# Designing a minibinder for a YgjP-like metallopeptidase domain

The starting design was a helical minibinder of 63 residues, set against the YgjP-like metallopeptidase domain-containing protein of Methanosarcina acetivorans. All structures, and every judgment of whether binding rose, fell or held, were computed rather than measured.

Target sequence: MAYVPANVPEYDYPRIIQPLFINFYHEKAEKVLKQRARKYLLYFDDKPSLIKIQTLKNKWGNCSKTNQLRFNWRVIMAKMSIIDYVVVHELCHTKYKDHSKAFWNEVQKILPDYEERKAWLRVHGDLLKI

Starting design: MYKKLNLTKEELEALFKKYEKKPEKDLLNLLIYIMKNADWDNAQEVLHKYMKKFLKKLEEKAQ

Structure prediction before any mutation:
Amino acid sequence: MAYVPANVPEYDYPRIIQPLFINFYHEKAEKVLKQRARKYLLYFDDKPSLIKIQTLKNKWGNCSKTNQLRFNWRVIMAKMSIIDYVVVHELCHTKYKDHSKAFWNEVQKILPDYEERKAWLRVHGDLLKI
Amino acid sequence: MYKKLNLTKEELEALFKKYEKKPEKDLLNLLIYIMKNADWDNAQEVLHKYMKKFLKKLEEKAQ
Repeated sequence: MAYVPANVPEYDYPRIIQPLFINFYHEKAEKVLKQRARKYLLYFDDKPSLIKIQTLKNKWGNCSKTNQLRFNWRVIMAKMSIIDYVVVHELCHTKYKDHSKAFWNEVQKILPDYEERKAWLRVHGDLLKI
Repeated sequence: MYKKLNLTKEELEALFKKYEKKPEKDLLNLLIYIMKNADWDNAQEVLHKYMKKFLKKLEEKAQ
């Protein structure tokens, strides 16, 4: 079965395929990132008021002053250990709004090897794109 | 709902390699077909790989 109309020129193919792949990844990210967040929420007393998966520019995640969590869908392209690091990182911001020693101690309590995961994301994060 | 393709990662790889020698429209239709019908856990890595190759090839041809 042909999905692409016969008269669509080749230079226009990215316009057709890119939204489909974005939706493909976004649907998976909705399921996985929220499931991983619920898993790690067992370590926290306060629940975020919102967990949303969306496009973020130059960020893997965000935690607002009111503890609303937002995750970049592109995180789903990384392996689970990196996904977990991003999730834990943002959850720890519900306790500490900066990147102080106290913040990193919280991350370390949950993920003792967080430095390796952080380093991987710094080196390879720009590969997590369409 | 019950239209899941049951292809292994190796079978999907072989299929995409065959289609790389065909017109770009055929490869695009294959990408869309697999994305809509394959099991995500089996297909995701191969789909990602070949989607990136496809887009890069198109970009290079436009230059």

The binder presented two helices to the target. On helix 2, N29 hydrogen-bonded to the backbone of target Y3 and V4, while L28, I32 and M35 covered a nonpolar stretch including target I17, L20, F21 and F24. Helix 3 laid W40, H48, M51, L55 and L58 along the target, with salt bridges from D41 to target K28 and from K61 to target E10.

Trial 1. The binder carrying E24->M, L47->F and K61->Q was predicted to underperform the running best, the starting design. M24 removed a negative charge near target E10, but Q61 gave up the salt bridge to that residue. Position 47 traded target F24 for F21 and Y25.

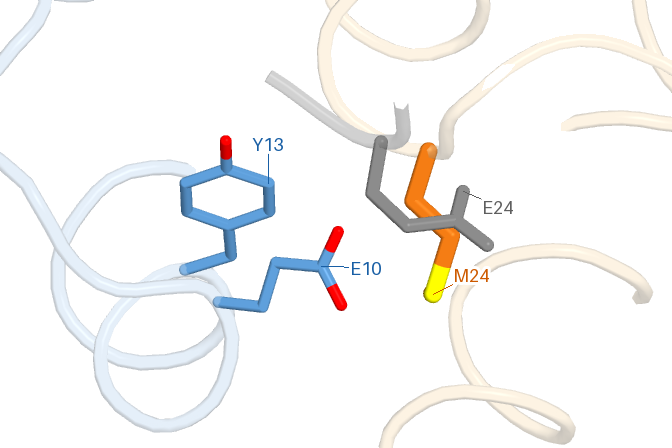
E24->M beside target E10 and Y13, with the old side chain gray, the new one orange and target residues blue. In every panel, a dashed line is a polar contact in that particular model; the text goes by what most predictions agree on, which may be fewer bonds.

Trial 2. Swapping in H48->L, K52->Y and L55->Y left predicted binding about the same, and the running best stood. L48 lost the hydrogen bond to target Y25, Y55 gained one to target Q18, and Y52 kept the bond to the backbone of target L127. Gains and losses may have cancelled.

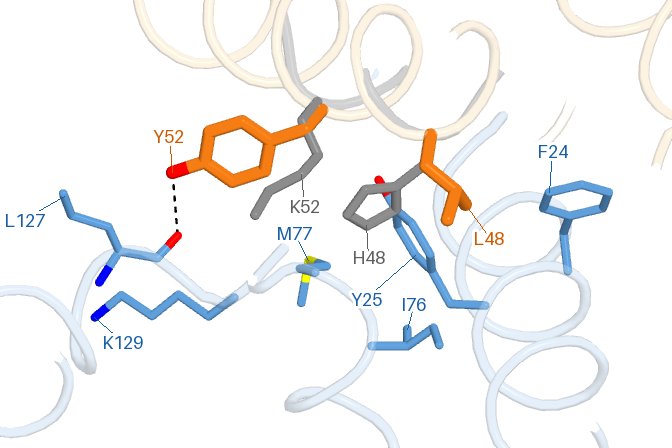
H48->L and K52->Y near target Y25, M77 and L127, with the old binder laid onto the new pose.

Trial 3. The predicted affinity of the L47->F, L58->V variant sank below the running best. F47 added contact with target Y25, but where L58 had covered target E10, Y13 and P14, the shorter valine reached only P14. Either substitution could have been responsible.

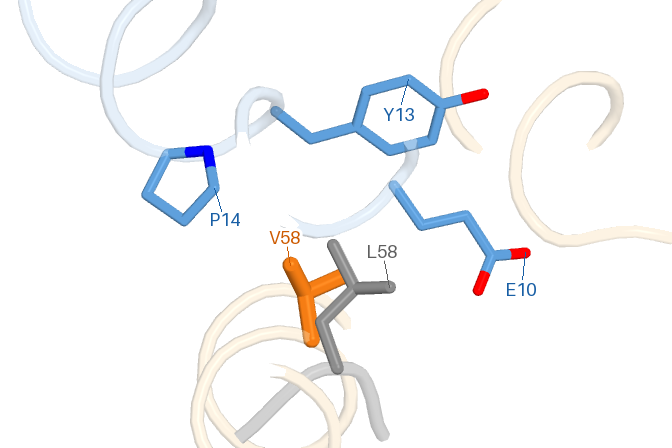
L58->V beside target E10, Y13 and P14.

Trial 4. Applied together, E24->K, W40->Y and F54->N were predicted to be highly detrimental. No reliable pose emerged. W40 had rested against target F24, Y25 and K28, and F54 against target Y13, so the loss of aromatic surface was a plausible cause.

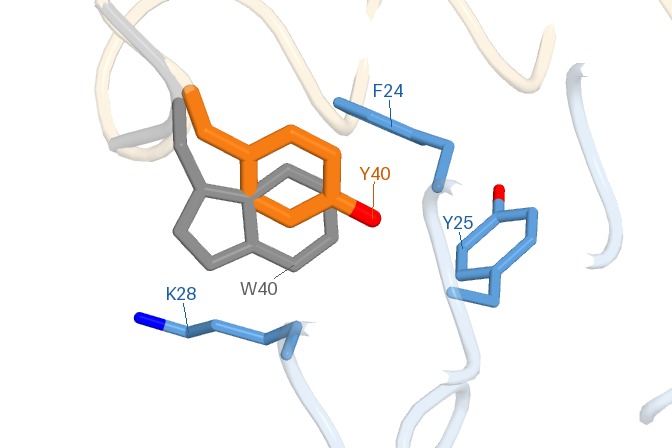
W40->Y laid onto the earlier pose, near target F24, Y25 and K28.

Trial 5. With L28->A and Y33->H, the binder was expected to bind far more avidly, and it became the running best. L28 had touched target V4, Y13 and I17, whereas A28 met I17 and F21. H33 stayed against target Y3 and added a hydrogen bond to it. Binder I32 also reached target F21 and F24, suggesting that the small alanine let helix 2 settle differently, although neither substitution was tested alone.

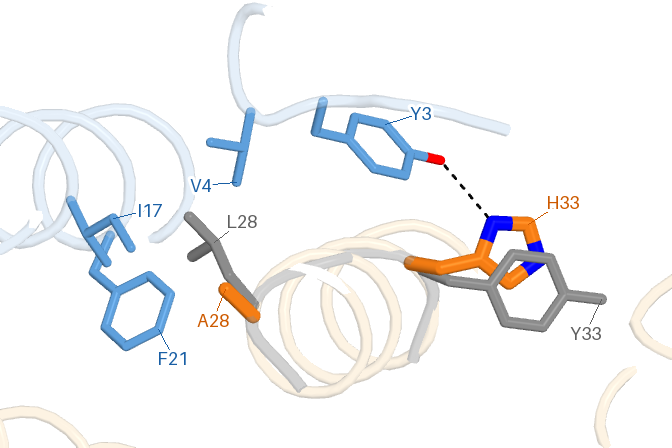
L28->A and Y33->H near target Y3, V4, I17 and F21, with the old binder laid onto the new pose.

Trial 6. The computed consequence of L31->Q, H33->Y and H48->A was greatly weakened binding. The pose shifted. Polar Q31 lost leucine's packing against target F21, Y33 left target Y3 for M1, and A48 could bond to target Y25 only through its own backbone.

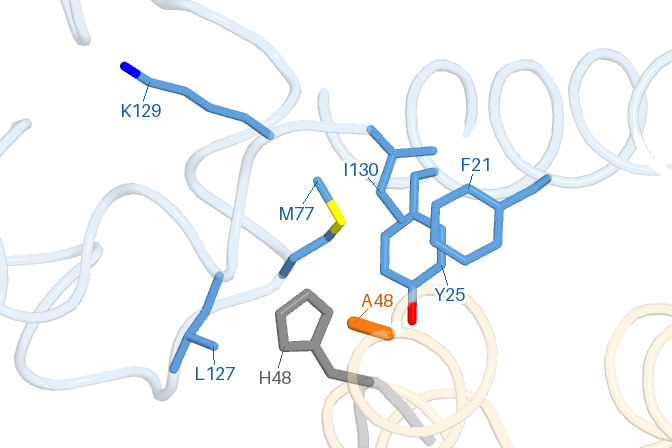
H48->A near target Y25, M77 and L127.

Trial 7. Carrying H33->Y and Q44->G, the binder was predicted to fall far short of the running best. Y33 still lay against target Y3 but no longer hydrogen-bonded to it, and G44 lost glutamine's bond to the backbone of target M77. Either loss might have mattered.

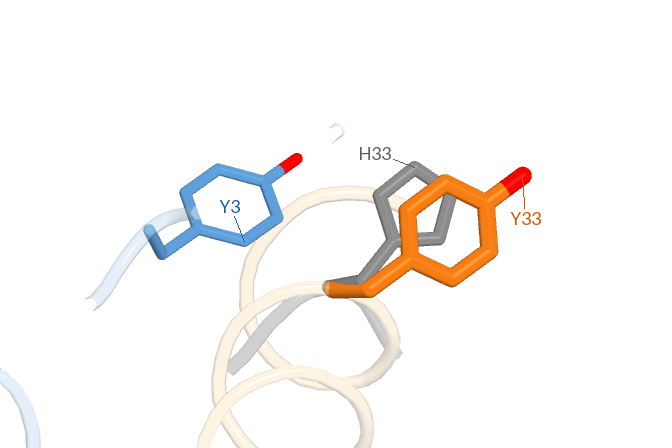
H33->Y beside target Y3, with the old binder laid onto the new pose.

Trial 8. Introducing N29->H, L55->I and A62->V gave a much weaker predicted binder, with no dependable pose. N29 had bonded to the backbone of target Y3 and V4, and L55 had nestled among target I17, Q18, F21 and I130. Both fits may depend on side-chain shape, whereas A62 had only grazed target P14.

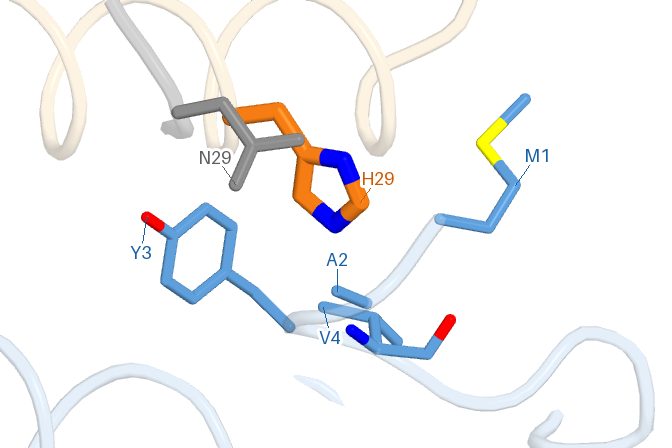
N29->H beside target M1, A2, Y3 and V4.

Trial 9. The modelled affinity of the A38->T, Q44->F variant dropped below the running best. T38 lost the hydrogen bond from the binder's loop backbone to target K28. F44 packed against target Y25 and M77 in place of a hydrogen bond, and this added packing apparently did not cover the losses.

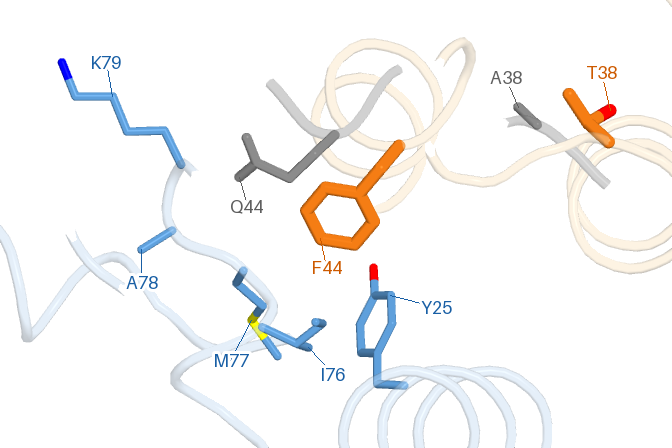
Q44->F and A38->T with target Y25, I76, M77 and K79.

Trial 10. Together, D26->E, N37->H and Q44->G were predicted to be beneficial, and all three entered the running best. Their own contacts did not explain the gain: E26 and G44 had no steady partner, and H37 only brushed target Y3 and K28. Elsewhere, binder K25 gained a bond to the backbone of target A6, W40 reached target M80, and E45 met target K79. Since G44 was tolerated here, H33->Y became the likelier culprit in trial 7.

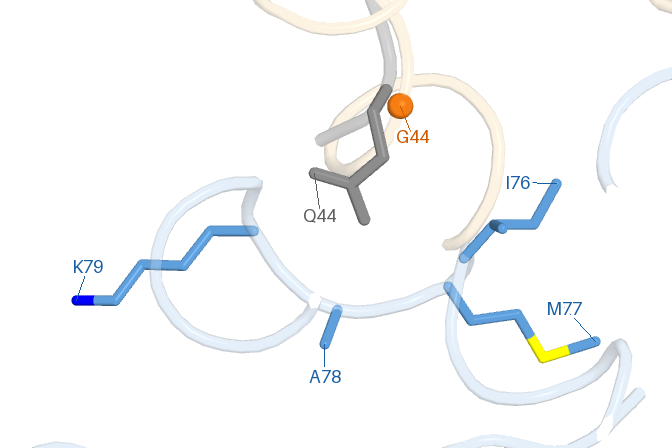
Q44->G beside target I76, M77, A78 and K79.

Trial 11. With K25->M and W40->E, the binder was expected to bind far less avidly, and it could not be placed with confidence. W40 had sat among target Y25, K28, V32, I76 and M80, a largely nonpolar pocket that probably suits a carboxylate poorly. Methionine also lacks lysine's amine for bonding to the target backbone.

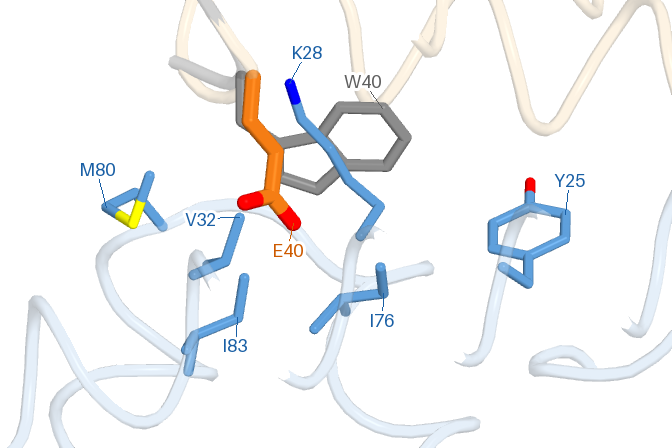
W40->E laid onto the earlier pose, near target Y25, V32, I76 and M80.

Trial 12. The predicted result of H48->W and M51->Y was sharply weakened binding. W48 touched much more than histidine had, including target F21, Y25 and W73, while position 51 exchanged target Y25 for I17. The pose shifted, suggesting that the larger rings made room by displacing the binder.

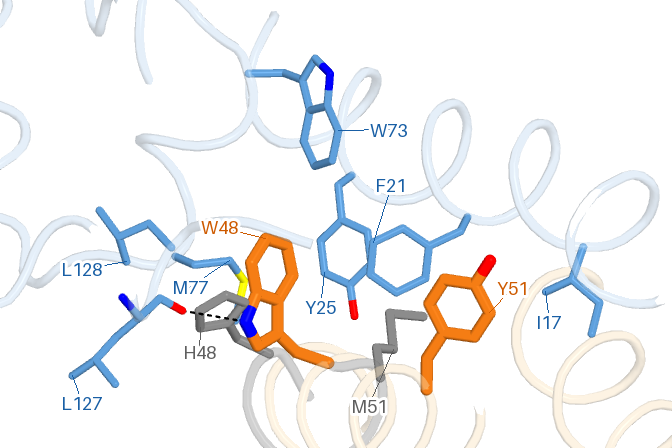
H48->W and M51->Y among target I17, F21, Y25, W73 and M77.

Trial 13. The binder bearing K25->I, L30->I and W40->Q was predicted to trail the running best by a wide margin. Q40 bonded to the backbone of target I76 and A78 but lost target Y25, K28 and V32, so polar bonds seemed a poor replacement for tryptophan's broad ring. I25 lost the bond to target A6, and I30 made no lasting contact.

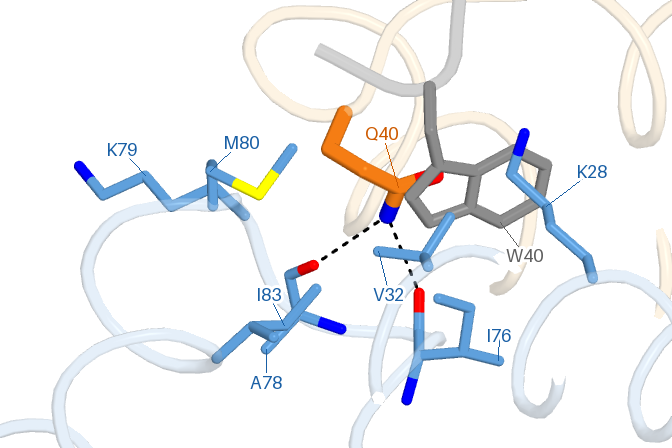
W40->Q near target I76, A78, M80 and I83.

Trial 14. Swapping in K25->R and H33->Y left a far weaker binder in the prediction. R25 touched more residues, but its hydrogen bond went to the backbone of target V4 instead of A6. Y33 again lacked histidine's bond to target Y3, adding to the indirect evidence that this bond mattered.

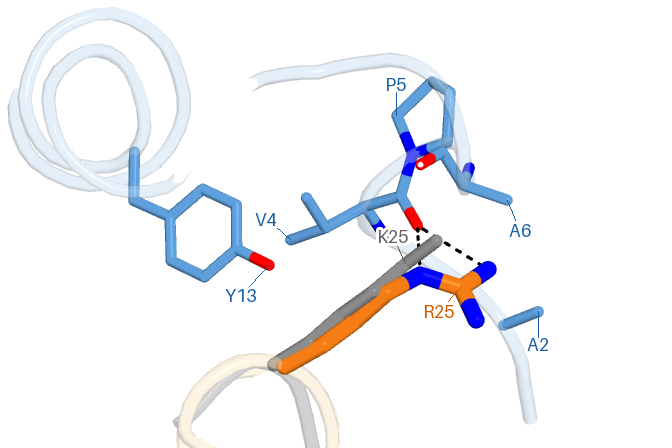
K25->R near target V4, P5, A6 and Y13, with the old binder laid onto the new pose.

Trial 15. The computed affinity of the A28->I, E59->T variant fell far below the running best. Position 59 hardly touched target P14 in either form. I28 reached target V4 and Y13, as the original leucine had, while binder K25 lost its bond to target A6 and N29 its packing against target V4. Bulk at position 28 probably propped helix 2 away from its better fit.

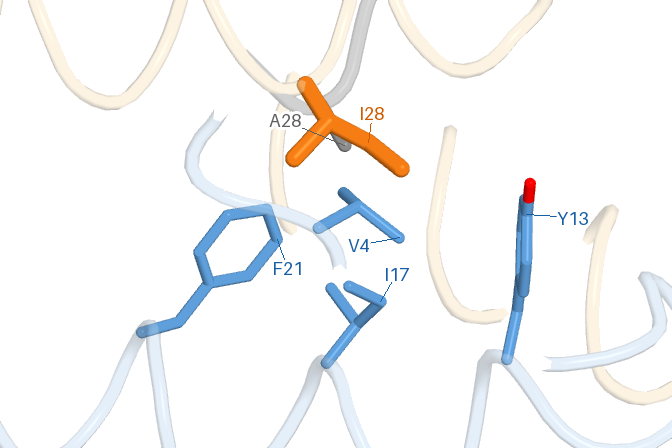
A28->I among target V4, Y13, I17 and F21.

Trial 16. Applied to this binder, K25->V, I32->V and W40->I were predicted to be very damaging. V25 lost target V4 and A6, binder V32 lost target F21 and F24, and I40 touched only target F24 and K28. The pose shifted, perhaps because three shorter side chains could no longer anchor it.

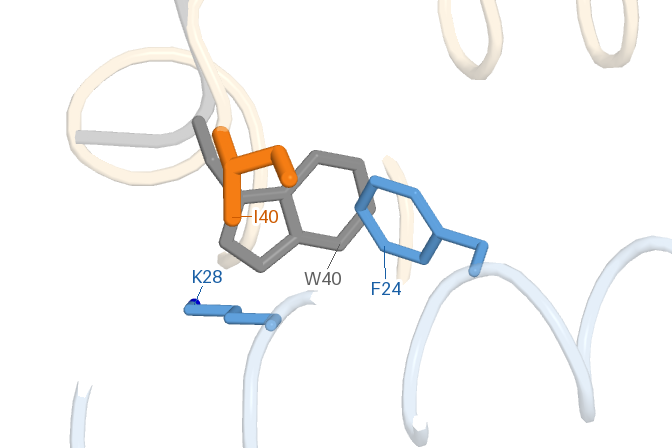
W40->I beside target F24 and K28, with the old binder laid onto the new pose.

Trial 17. With A38->K, L47->K and M51->Y, the binder was expected to hold the target far less tightly. K38 formed a salt bridge with target E27 but lost the backbone bond to target K28. K47 met target F21, and Y51 left target Y25 while reaching P14, I17 and I130. As in trial 12, tyrosine at position 51 came with a shifted pose, hinting at crowding.

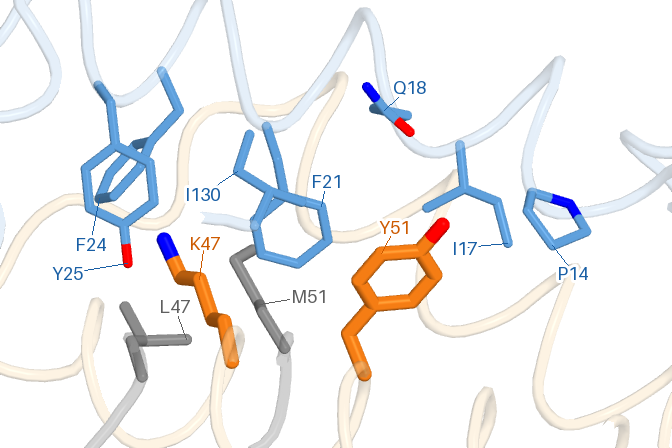
M51->Y and L47->K near target P14, I17, F21, Y25 and I130.

Trial 18. The modelled consequence of A38->G, L55->R and E59->D was much weaker binding, without a trustworthy pose. Arginine probably suited the mostly nonpolar site around target I17, F21 and I130 less well than leucine, and glycine may have loosened the binder's loop.

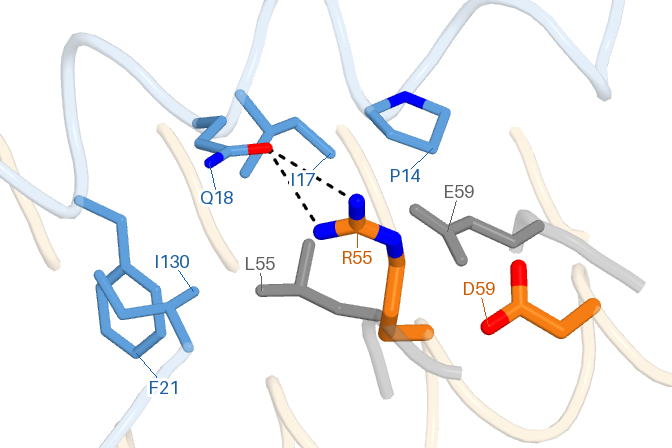
L55->R and E59->D near target P14, I17, Q18, F21 and I130.

Trial 19. The binder carrying E24->N, L31->F and L58->H was predicted to underperform the running best severely. N24 replaced a like-charge pairing with a hydrogen bond to target E10. However, F31 lost target F21, and H58 lost target Y13 and I17. The missing nonpolar packing probably outweighed the polar gain.

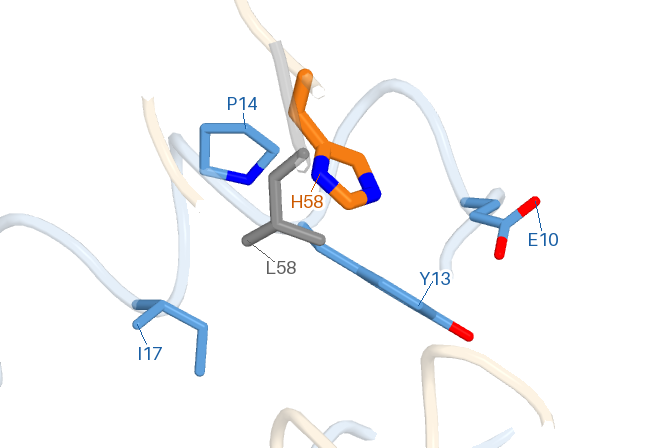
L58->H beside target E10, Y13, P14 and I17.

The overall best was the design from trial 10, which carried D26->E, L28->A, Y33->H, N37->H and Q44->G. It had a confidently modelled interface and was predicted to bind far better than the starting design.

Final design: MYKKLNLTKEELEALFKKYEKKPEKELANLLIHIMKHADWDNAGEVLHKYMKKFLKKLEEKAQ

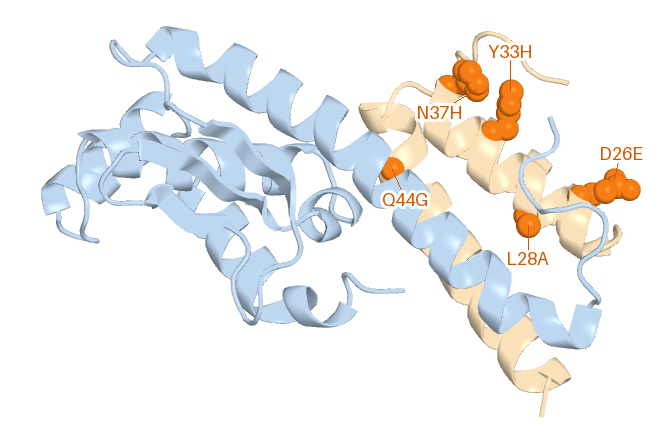
The final complex, with the target pale blue, the binder pale orange and side chains that differ from the start as orange spheres.

Because substitutions always came in groups, preferences at single positions are inferences. On binder helix 2, the predictions favored a small alanine at position 28 against target I17, with L31, I32 and M35 covering target F21, F24 and Y25. They also favored polar K25, N29 and H33, which hydrogen-bonded to the target's N-terminal loop.

In the binder's loop and helix 3, the predictions favored A38 with its backbone bonded to target K28, a large tryptophan at position 40 in the pocket by target I76 and M80, and H48 bonded to the target's C-terminal backbone. Nonpolar M51, F54, L55 and L58 completed the cover from target Y13 to Y25.

The predictions went against designs with extra bulk at binder positions 28 or 51, tyrosine at 33, a smaller residue at 40, or polar and charged groups in place of the packing leucines. Extra contacts were no guarantee of better predicted binding when the existing fit was disturbed.